Designing a nanobody against a bacterial ASCH domain protein

The target is an ASCH domain-containing protein from bacteria, and the sequence used here may be a single domain of it. The site is mostly helical, with a few loop residues, and it mixes hydrophobic side chains with charged ones, several of them acidic. The binder is a nanobody of 114 residues. None of these binders has been made or tested, and all structures and binding effects are predictions.

Target sequence: MSFSITTEQIKSGTKDVTRRSGWIFLKPGDLIRPVLKAMGLRPGEKIQALRAPIRIVAVRREPLRAMLDDLDYGYDEVRREGYEGHAQYGHPDAWVRMFCASHKGATPDSLITRIEFEYTDIED

Starting nanobody: QVQLVESGGGLVQAEGSLRLSCLVSGDLFDISTVGWYRQAPGKQREFVARINSFGSPIYADSVRGRFTISKDNSKKTLYLQMGSLQPEDTAVYYCRLDSYPPYWGQGTQVTVSS

Predicted starting complex, target first:
Amino acid sequence: MSFSITTEQIKSGTKDVTRRSGWIFLKPGDLIRPVLKAMGLRPGEKIQALRAPIRIVAVRREPLRAMLDDLDYGYDEVRREGYEGHAQYGHPDAWVRMFCASHKGATPDSLITRIEFEYTDIED
Amino acid sequence: QVQLVESGGGLVQAEGSLRLSCLVSGDLFDISTVGWYRQAPGKQREFVARINSFGSPIYADSVRGRFTISKDNSKKTLYLQMGSLQPEDTAVYYCRLDSYPPYWGQGTQVTVSS
């Protein structure tokens, strides 16, 4: 699973939720390797692991606007996405706009996969 | 720096109307949820209405149908049209911009006489 935008939050362990348009078949207990880049690798380019595997804690589908409809939820989710204190995207409305700008066709009504995870010390 | 300046408060008779305005400085207005809160004497501050940056409003049950929130992004101004005002609507009304941290205005007094 790629974390090219929130790389530092993954390395530091300050992020425990990620929202994706796919990954709909993840289950609690699944182990996933966080990587810098998972797709579009050039021939001979290696996948760069960011740390030990993460363990999936919870997976659900919800509309993006859930973060706007309940602002207590939205602010907590911005924090869990690793954006607490971010000058530009540290609040739910700006975060949702950023998501829509980076995911073609996404709107506040779009169903997204909300993935909650925990860090492990599992070695290769 | 973000500053919020409320205006349009005053004394009005029951069943009357008022329009509150909140001018917001800085670049966050267009991309943030903005809203109104109020505090009556001896009570906690309570939610009144908010509108997100996609234009969807949410109202407290006590004001739904009587109040209308709107905004003008070109003027960086949030509005609250208050109709069918009752003495129970008497409060200081505060504008809030939802950001990290959130910003508050100084408040504007609304007094509804019977």
């Amino acid at each position: 699973m790629s974390f090219s935008i929130t790389t530092e939050q993954i390395k530091s362990g300050t992020k425990d939720v990620t929202r994706r348009s796919g990954w709909i078949f993840l289950k609690p207990g699944d182990l996933i390797r966080p990587v810098l880049k998972a797709m579009g690798l050039r021939p001979g380019e290696k996948i760069q692991a960011l740390r030990a595997p993460i363990r999936i804690v919870a997976v659900r589908r919800e509309p993006l606007r859930a973060m706007l409809d309940d602002l207590d939820y939205g602010y907590d989710e911005v924090r869990r996405e690793g954006y607490e204190g971010h000058a530009q995207y540290g609040h739910p409305d700006a975060w949702v706009r950023m998501f829509c700008a980076s995911h073609k066709g996404a709107t506040p009504d779009s169903l997204i996969t909300r993935i909650e995870f925990e860090y492990t010390d599992i070695e290769d | 720096q973000v500053q919020l300046v409320e205006s349009g408060g005053g004394l009005v008779q029951a069943e009357g109307s008022l329009r509150l305005s909140c001018l917001v400085s800085g670049d966050l207005f267009d991309i943030s949820t903005v809203g109104w809160y109020r505090q009556a004497p001896g009570k906690q501050r309570e939610f009144v209405a908010r509108i997100n940056s996609f234009g969807s409003p949410i109202y407290a049950d006590s004001v739904r149908g009587r109040f209308t929130i709107s905004k003008d992004n070109s003027k960086k101004t949030l509005y609250l049209q208050m109709g069918s005002l009752q003495p129970e609507d008497t409060a200081v009304y505060y504008c809030r911009l939802d950001s990290y941290p959130p910003y508050w205005g100084q408040g504007t007094q609304v007094t509804v006489s019977s």

Residues are numbered sequentially along each chain, not by an antibody scheme. In the starting model, binder T33 in CDR1 and S53 in CDR2 hydrogen-bond to target D93. Binder I31 rests on target R97, N52 on target L68, and F54 on a largely hydrophobic patch, while binder R50 hydrogen-bonds to the backbone of target D69. CDR3 lies against target Y75, G85 and H91. Each variant makes one substitution in the best binder so far, which we call the reference.

We begin with S53E in CDR2. The serine hydrogen-bonds to target D93 and R97 and also lies against R97. In silico, the variant's affinity falls far below that of the reference. No reliable pose emerges, so there are no new contacts to read. A longer, negatively charged side chain probably suits a position so close to D93 poorly.

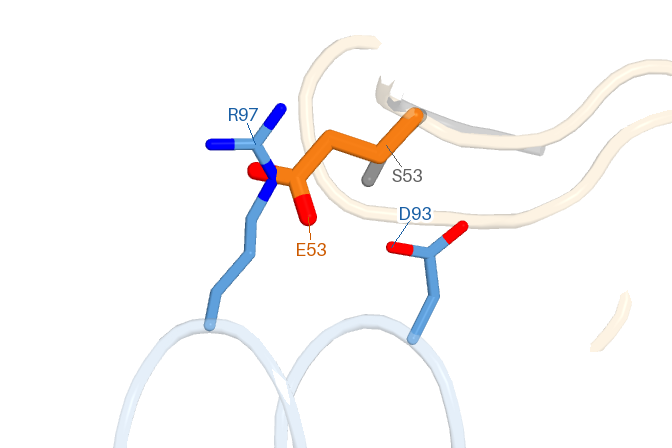
S53E laid onto the earlier design's pose, with the old side chain in gray, the new one in orange, and target D93 and R97 in blue. Here and below, any dashes link polar atoms that lie close in one sampled model; some don't hold up in repeat predictions, and the text doesn't count them.

F54W enlarges the neighboring CDR2 ring, which sits on target L68, V96, R97 and P108. Predicted binding deteriorates sharply against the reference, and the nanobody cannot be placed with confidence. Tryptophan is aromatic too, so the likely difficulty is fitting its larger ring system onto this patch.

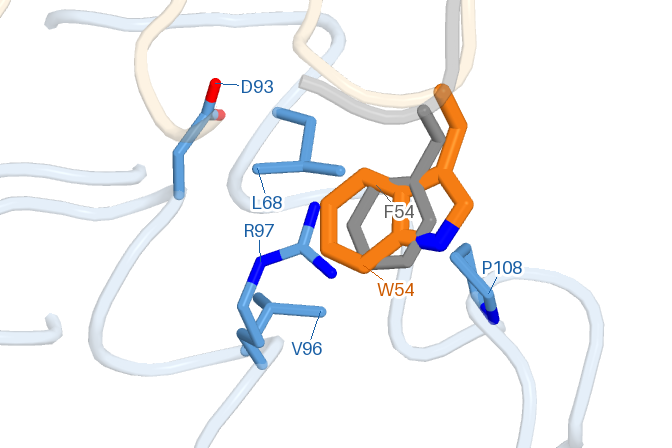
F54W with target L68, D93, V96, R97 and P108.

Y100W changes a CDR3 tyrosine that rests against target G85. The variant is predicted to keep about the same affinity. Tryptophan retains G85 and also reaches target Y75, but the extra contact brings no evident benefit, and the reference stays as it is.

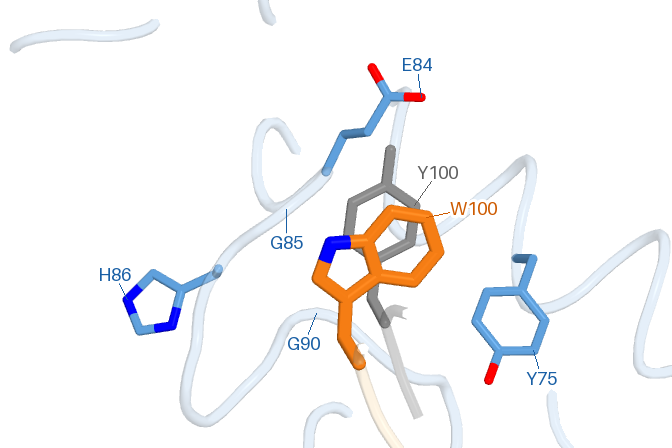
Y100W with target Y75, E84, G85, H86 and G90.

In CDR3, S99 makes a backbone hydrogen bond to target Y75 and leans on target H91. When S99I is introduced, modelled binding holds steady. Isoleucine keeps the H91 contact without the bond to Y75, and binder S53 now packs against target D93. These small changes may cancel, and the substitution is not kept.

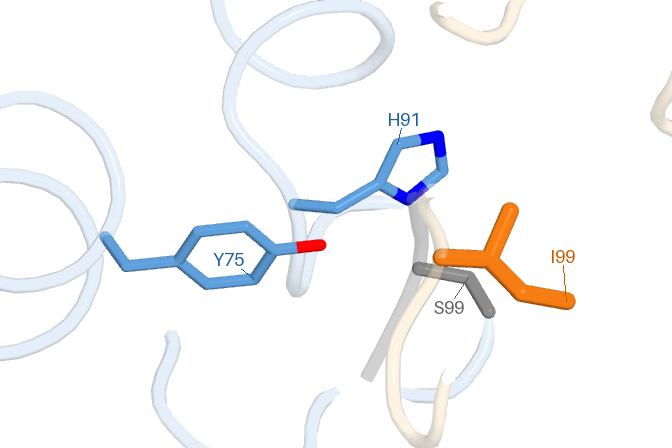
S99I with target Y75 and H91.

I58Q puts an amide in place of a CDR2 isoleucine that only grazes target D69. The takeaway here is that predicted binding improves. Glutamine lies against D69 and hydrogen-bonds to its backbone, which may help in this setting, since isoleucine has no polar group to offer. The I58Q variant becomes the reference.

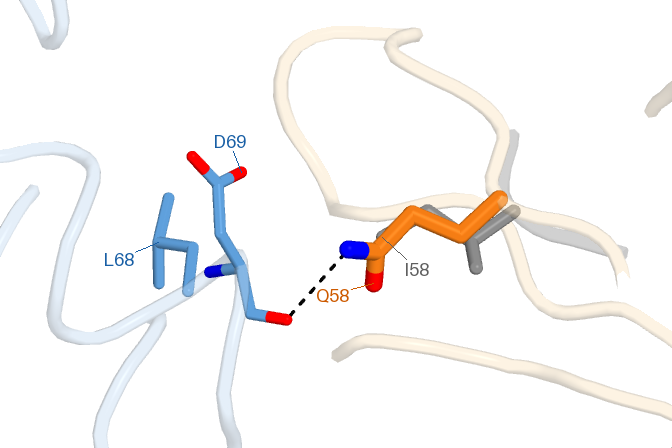
I58Q with target L68 and D69.

Y100R replaces the CDR3 tyrosine, which in this reference touches target G85 and G90. The prediction is a better binder. Arginine lies against target Y75, and binder D98 regains packing on Y75, although it also comes near the like charge of target D93. Tryptophan reaches Y75 without a gain, so the advantage may come from arginine's positive charge near an acidic surface. Y100R is carried forward with I58Q.

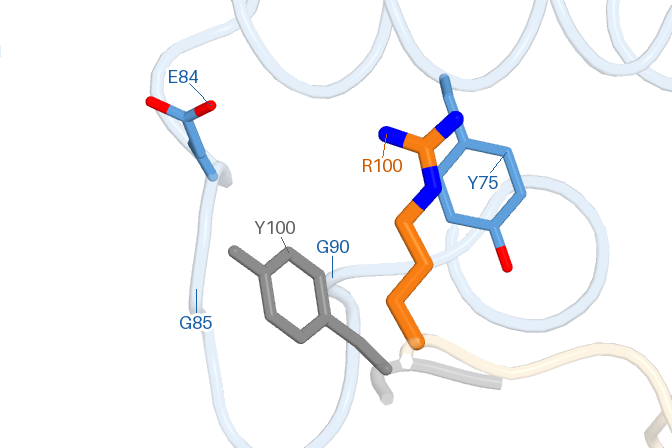
Y100R with target Y75, E84, G85 and G90.

N52R changes a CDR2 asparagine that sits against target L68. Computed affinity declines steeply relative to the reference, and the model settles on no dependable pose. Arginine may be too long for this position, whatever its charge could offer, so asparagine stays.

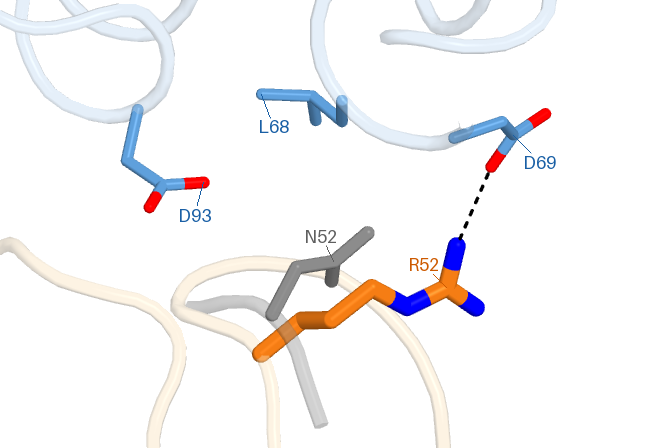
N52R with target L68, D69 and D93.

S99G removes the side chain of a CDR3 serine that by now only brushes target Y75. Binding is predicted to improve over the reference. Glycine hardly touches Y75 either, and binder S53 loses a backbone hydrogen bond to target R97, so the contacts do not explain the gain. Glycine may let the loop adopt a more comfortable shape. The reference now carries I58Q, S99G and Y100R.

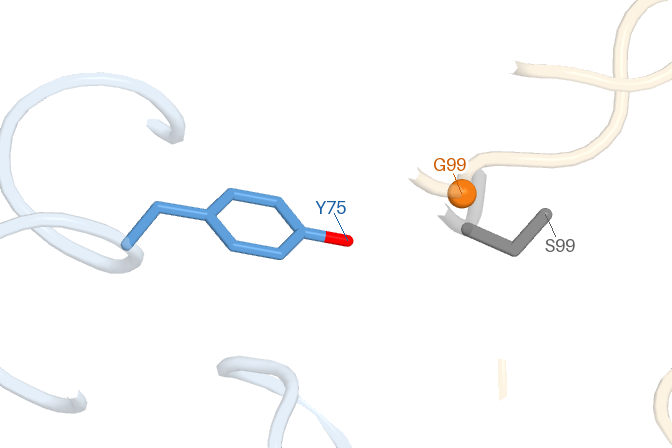
S99G with target Y75.

S53R puts a positive charge in place of the CDR2 serine that hydrogen-bonds to target D93 and nestles against it. The variant loses much of its predicted affinity and has no trustworthy pose. One might expect a salt bridge to D93, but both glutamate and arginine fare badly here, which points to size or the loss of serine's hydroxyl more than to charge.

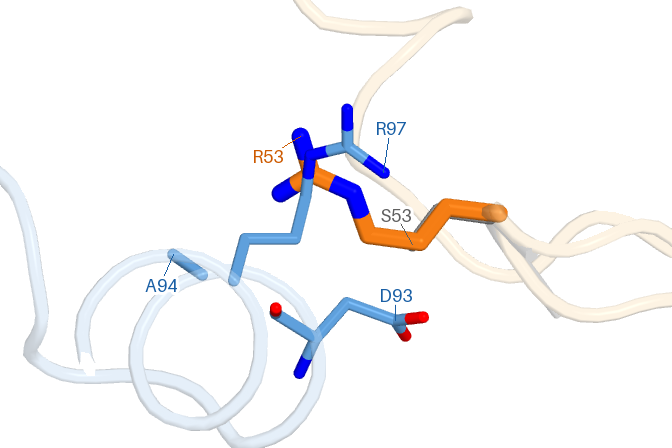
S53R laid onto the earlier design's pose, with target D93, A94 and R97.

In CDR3, D98 touches target L71 and Y75, hydrogen-bonds to Y75, and sits near the like charge of target D93. When D98W is introduced, computed binding declines sharply. Tryptophan removes the charge pairing and keeps L71, but loses both interactions with Y75. Those interactions probably outweigh any repulsion, although the added bulk may also hurt.

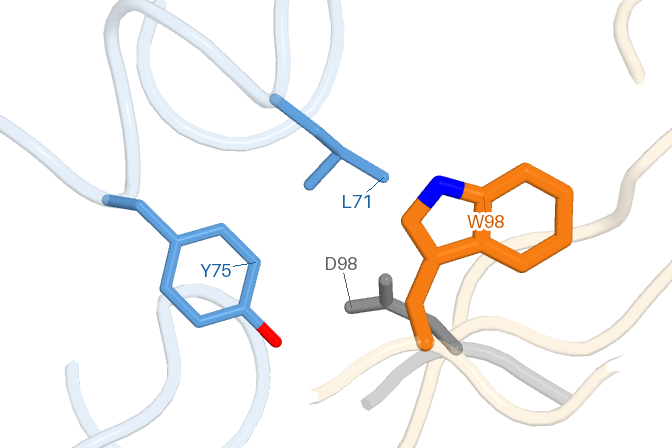
D98W with target L71 and Y75.

F54L puts a smaller, aliphatic side chain where the CDR2 ring covers target L68, V96, R97 and P108. The upshot is that predicted binding deteriorates greatly. Leucine keeps L68 and P108 and meets target R65, but gives up V96 and R97, and the pose shifts. New hydrogen bonds form elsewhere, including one from binder S56 to R65, while binder Q58 loses its hold on target D69. Together with F54W, this suggests that the patch closely matches the size and shape of phenylalanine.

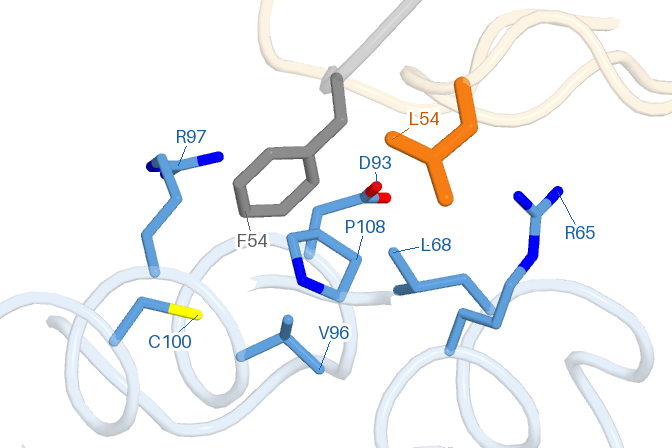
F54L with target R65, L68, D93, V96, R97, C100 and P108.

T33H alters the CDR1 threonine that touches target L71 and hydrogen-bonds to target D93 through both backbone and side chain. The model gives a worse binder. Histidine keeps these interactions and adds packing on D93 and target L68, plus a hydrogen bond to the L68 backbone. However, binder I31 loses target R97, binder R50 loses its bond to target D69, and binder N52 loses L68. The larger residue seems to gain its contacts at its neighbors' expense.

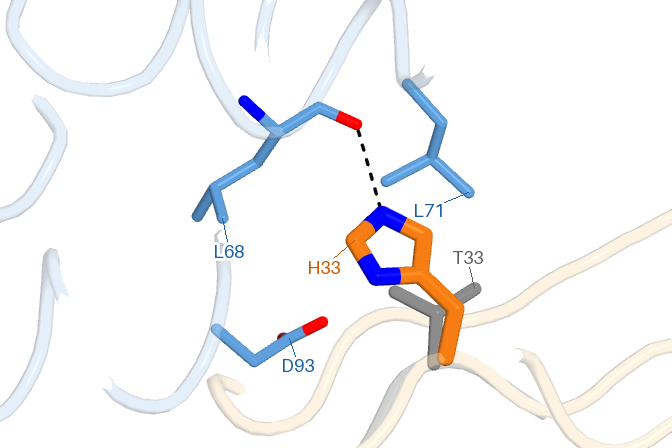
T33H with target L68, L71 and D93.

S32T adds a methyl group to a CDR1 serine in only faint contact with target H91 and D93. In silico, affinity drops far below that of the reference. Threonine settles against H91, and the contacts offer no explanation for so large a loss.

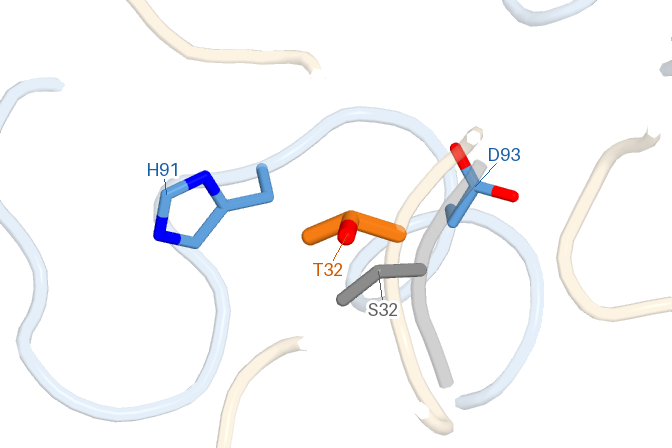
S32T with target H91 and D93.

S32G removes the side chain of the same serine, at the fringe of target H91 and D93. Modelled binding deteriorates severely against the reference. Glycine remains just as marginal to both, but binder I31 moves from target R97 to H91, and binder N52 loses target L68. The serine may help shape CDR1, a job that needs little direct contact with the target.

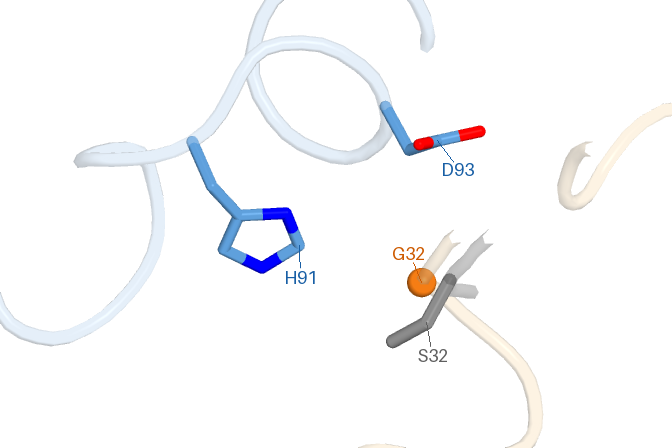
S32G with target H91 and D93.

R100L exchanges the CDR3 arginine lying on target Y75 for an uncharged, branched side chain. The variant is expected to lose a great deal of affinity. Leucine still touches Y75, while binder D98 loses target L71. Contact with Y75 alone appears insufficient, and arginine's charge or reach is the likelier asset.

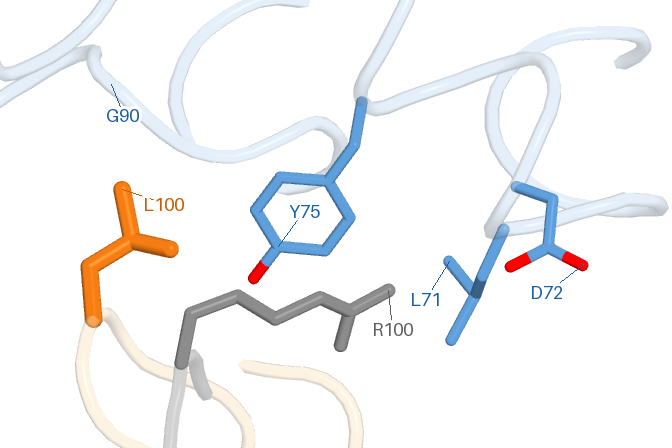
R100L with target L71, D72, Y75 and G90.

Back in CDR2, S53 sits against target D93 and hydrogen-bonds to it. When S53F is introduced, predicted binding declines steeply, and the pose becomes uncertain. Acidic, basic and aromatic replacements all behave alike, so the position probably needs a small residue that can bond to D93.

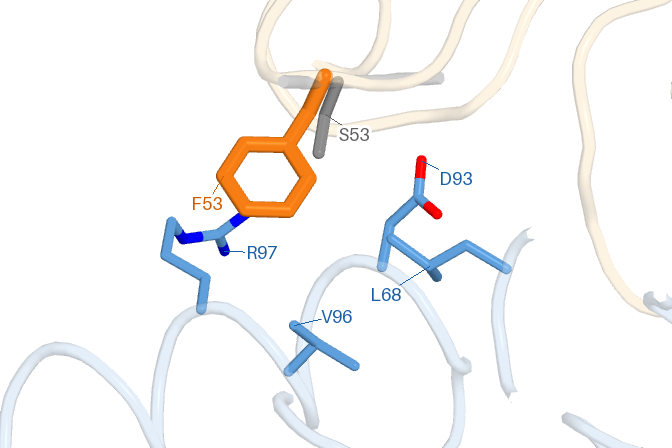
S53F with target L68, D93, V96 and R97.

Q58I restores the original CDR2 isoleucine in place of the glutamine that touches target D69 and bonds to its backbone. The prediction is essentially no change in binding. Isoleucine lacks the hydrogen bond, but now rests against D69 instead of grazing it. Glutamine's earlier advantage may therefore depend on the rest of the binder, whose CDR3 has since changed. The reference keeps Q58.

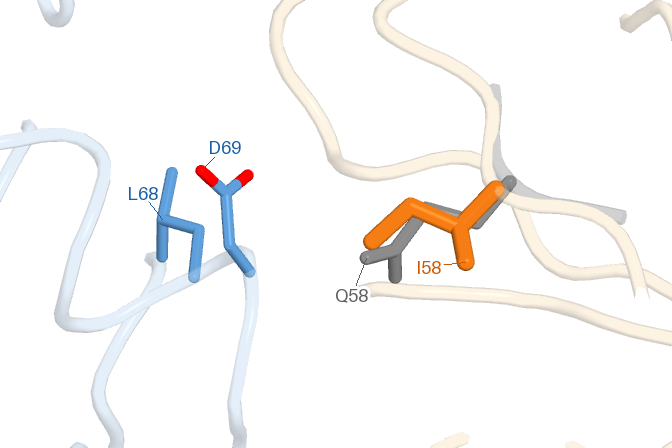
Q58I with target L68 and D69.

S32Y places a large aromatic side chain where the CDR1 serine skims target H91 and D93. The takeaway is a large deterioration in computed binding. Tyrosine lies against H91, and binder N52 loses target L68. Smaller and larger replacements both do badly, which fits a structural role for serine, though the contacts do not establish one.

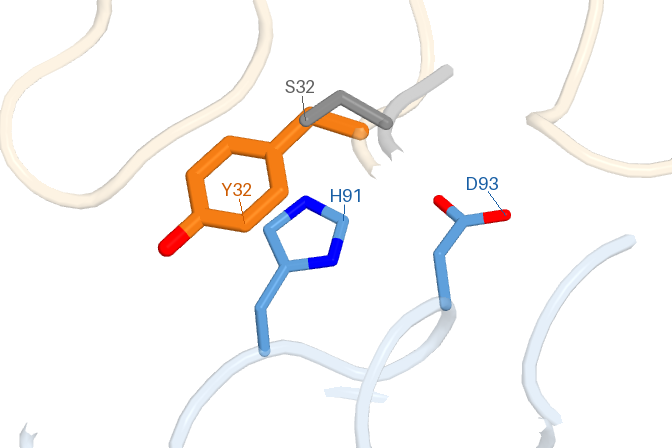
S32Y with target H91 and D93.

The best design overall carries I58Q, S99G and Y100R. It is predicted to bind far better than the starting nanobody, and its interface is modelled with confidence.

Final nanobody: QVQLVESGGGLVQAEGSLRLSCLVSGDLFDISTVGWYRQAPGKQREFVARINSFGSPQYADSVRGRFTISKDNSKKTLYLQMGSLQPEDTAVYYCRLDGRPPYWGQGTQVTVSS

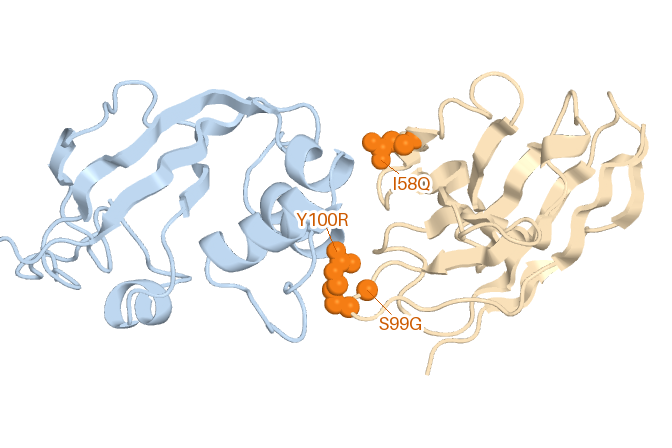
The final complex, with the target in pale blue, the binder in pale orange, and the side chains that differ from the start as orange spheres.

Against this target, the predictions favor small polar residues around target D93, namely binder T33 and S53, next to a phenylalanine at binder position 54 that covers target L68, V96, R97 and P108. Binder I31, R50 and N52 support this core through target R97, D69 and L68, respectively. Serine is favored at binder position 32 despite its scant contact. At position 58, glutamine supplies a hydrogen bond to the backbone of target D69, although isoleucine does about as well in the final setting. In CDR3, the preferred arrangement is an aspartate at 98 bonded to target Y75, a glycine at 99, and an arginine at 100 lying against that same tyrosine.

The predictions disfavor bulkier side chains at binder positions 32, 33, 52, 53 and 98, glycine at 32, tryptophan or leucine at 54, and leucine at 100. They also caution against judging a substitution by an added contact or a complementary charge alone, since the new side chain must fit without disturbing its neighbors.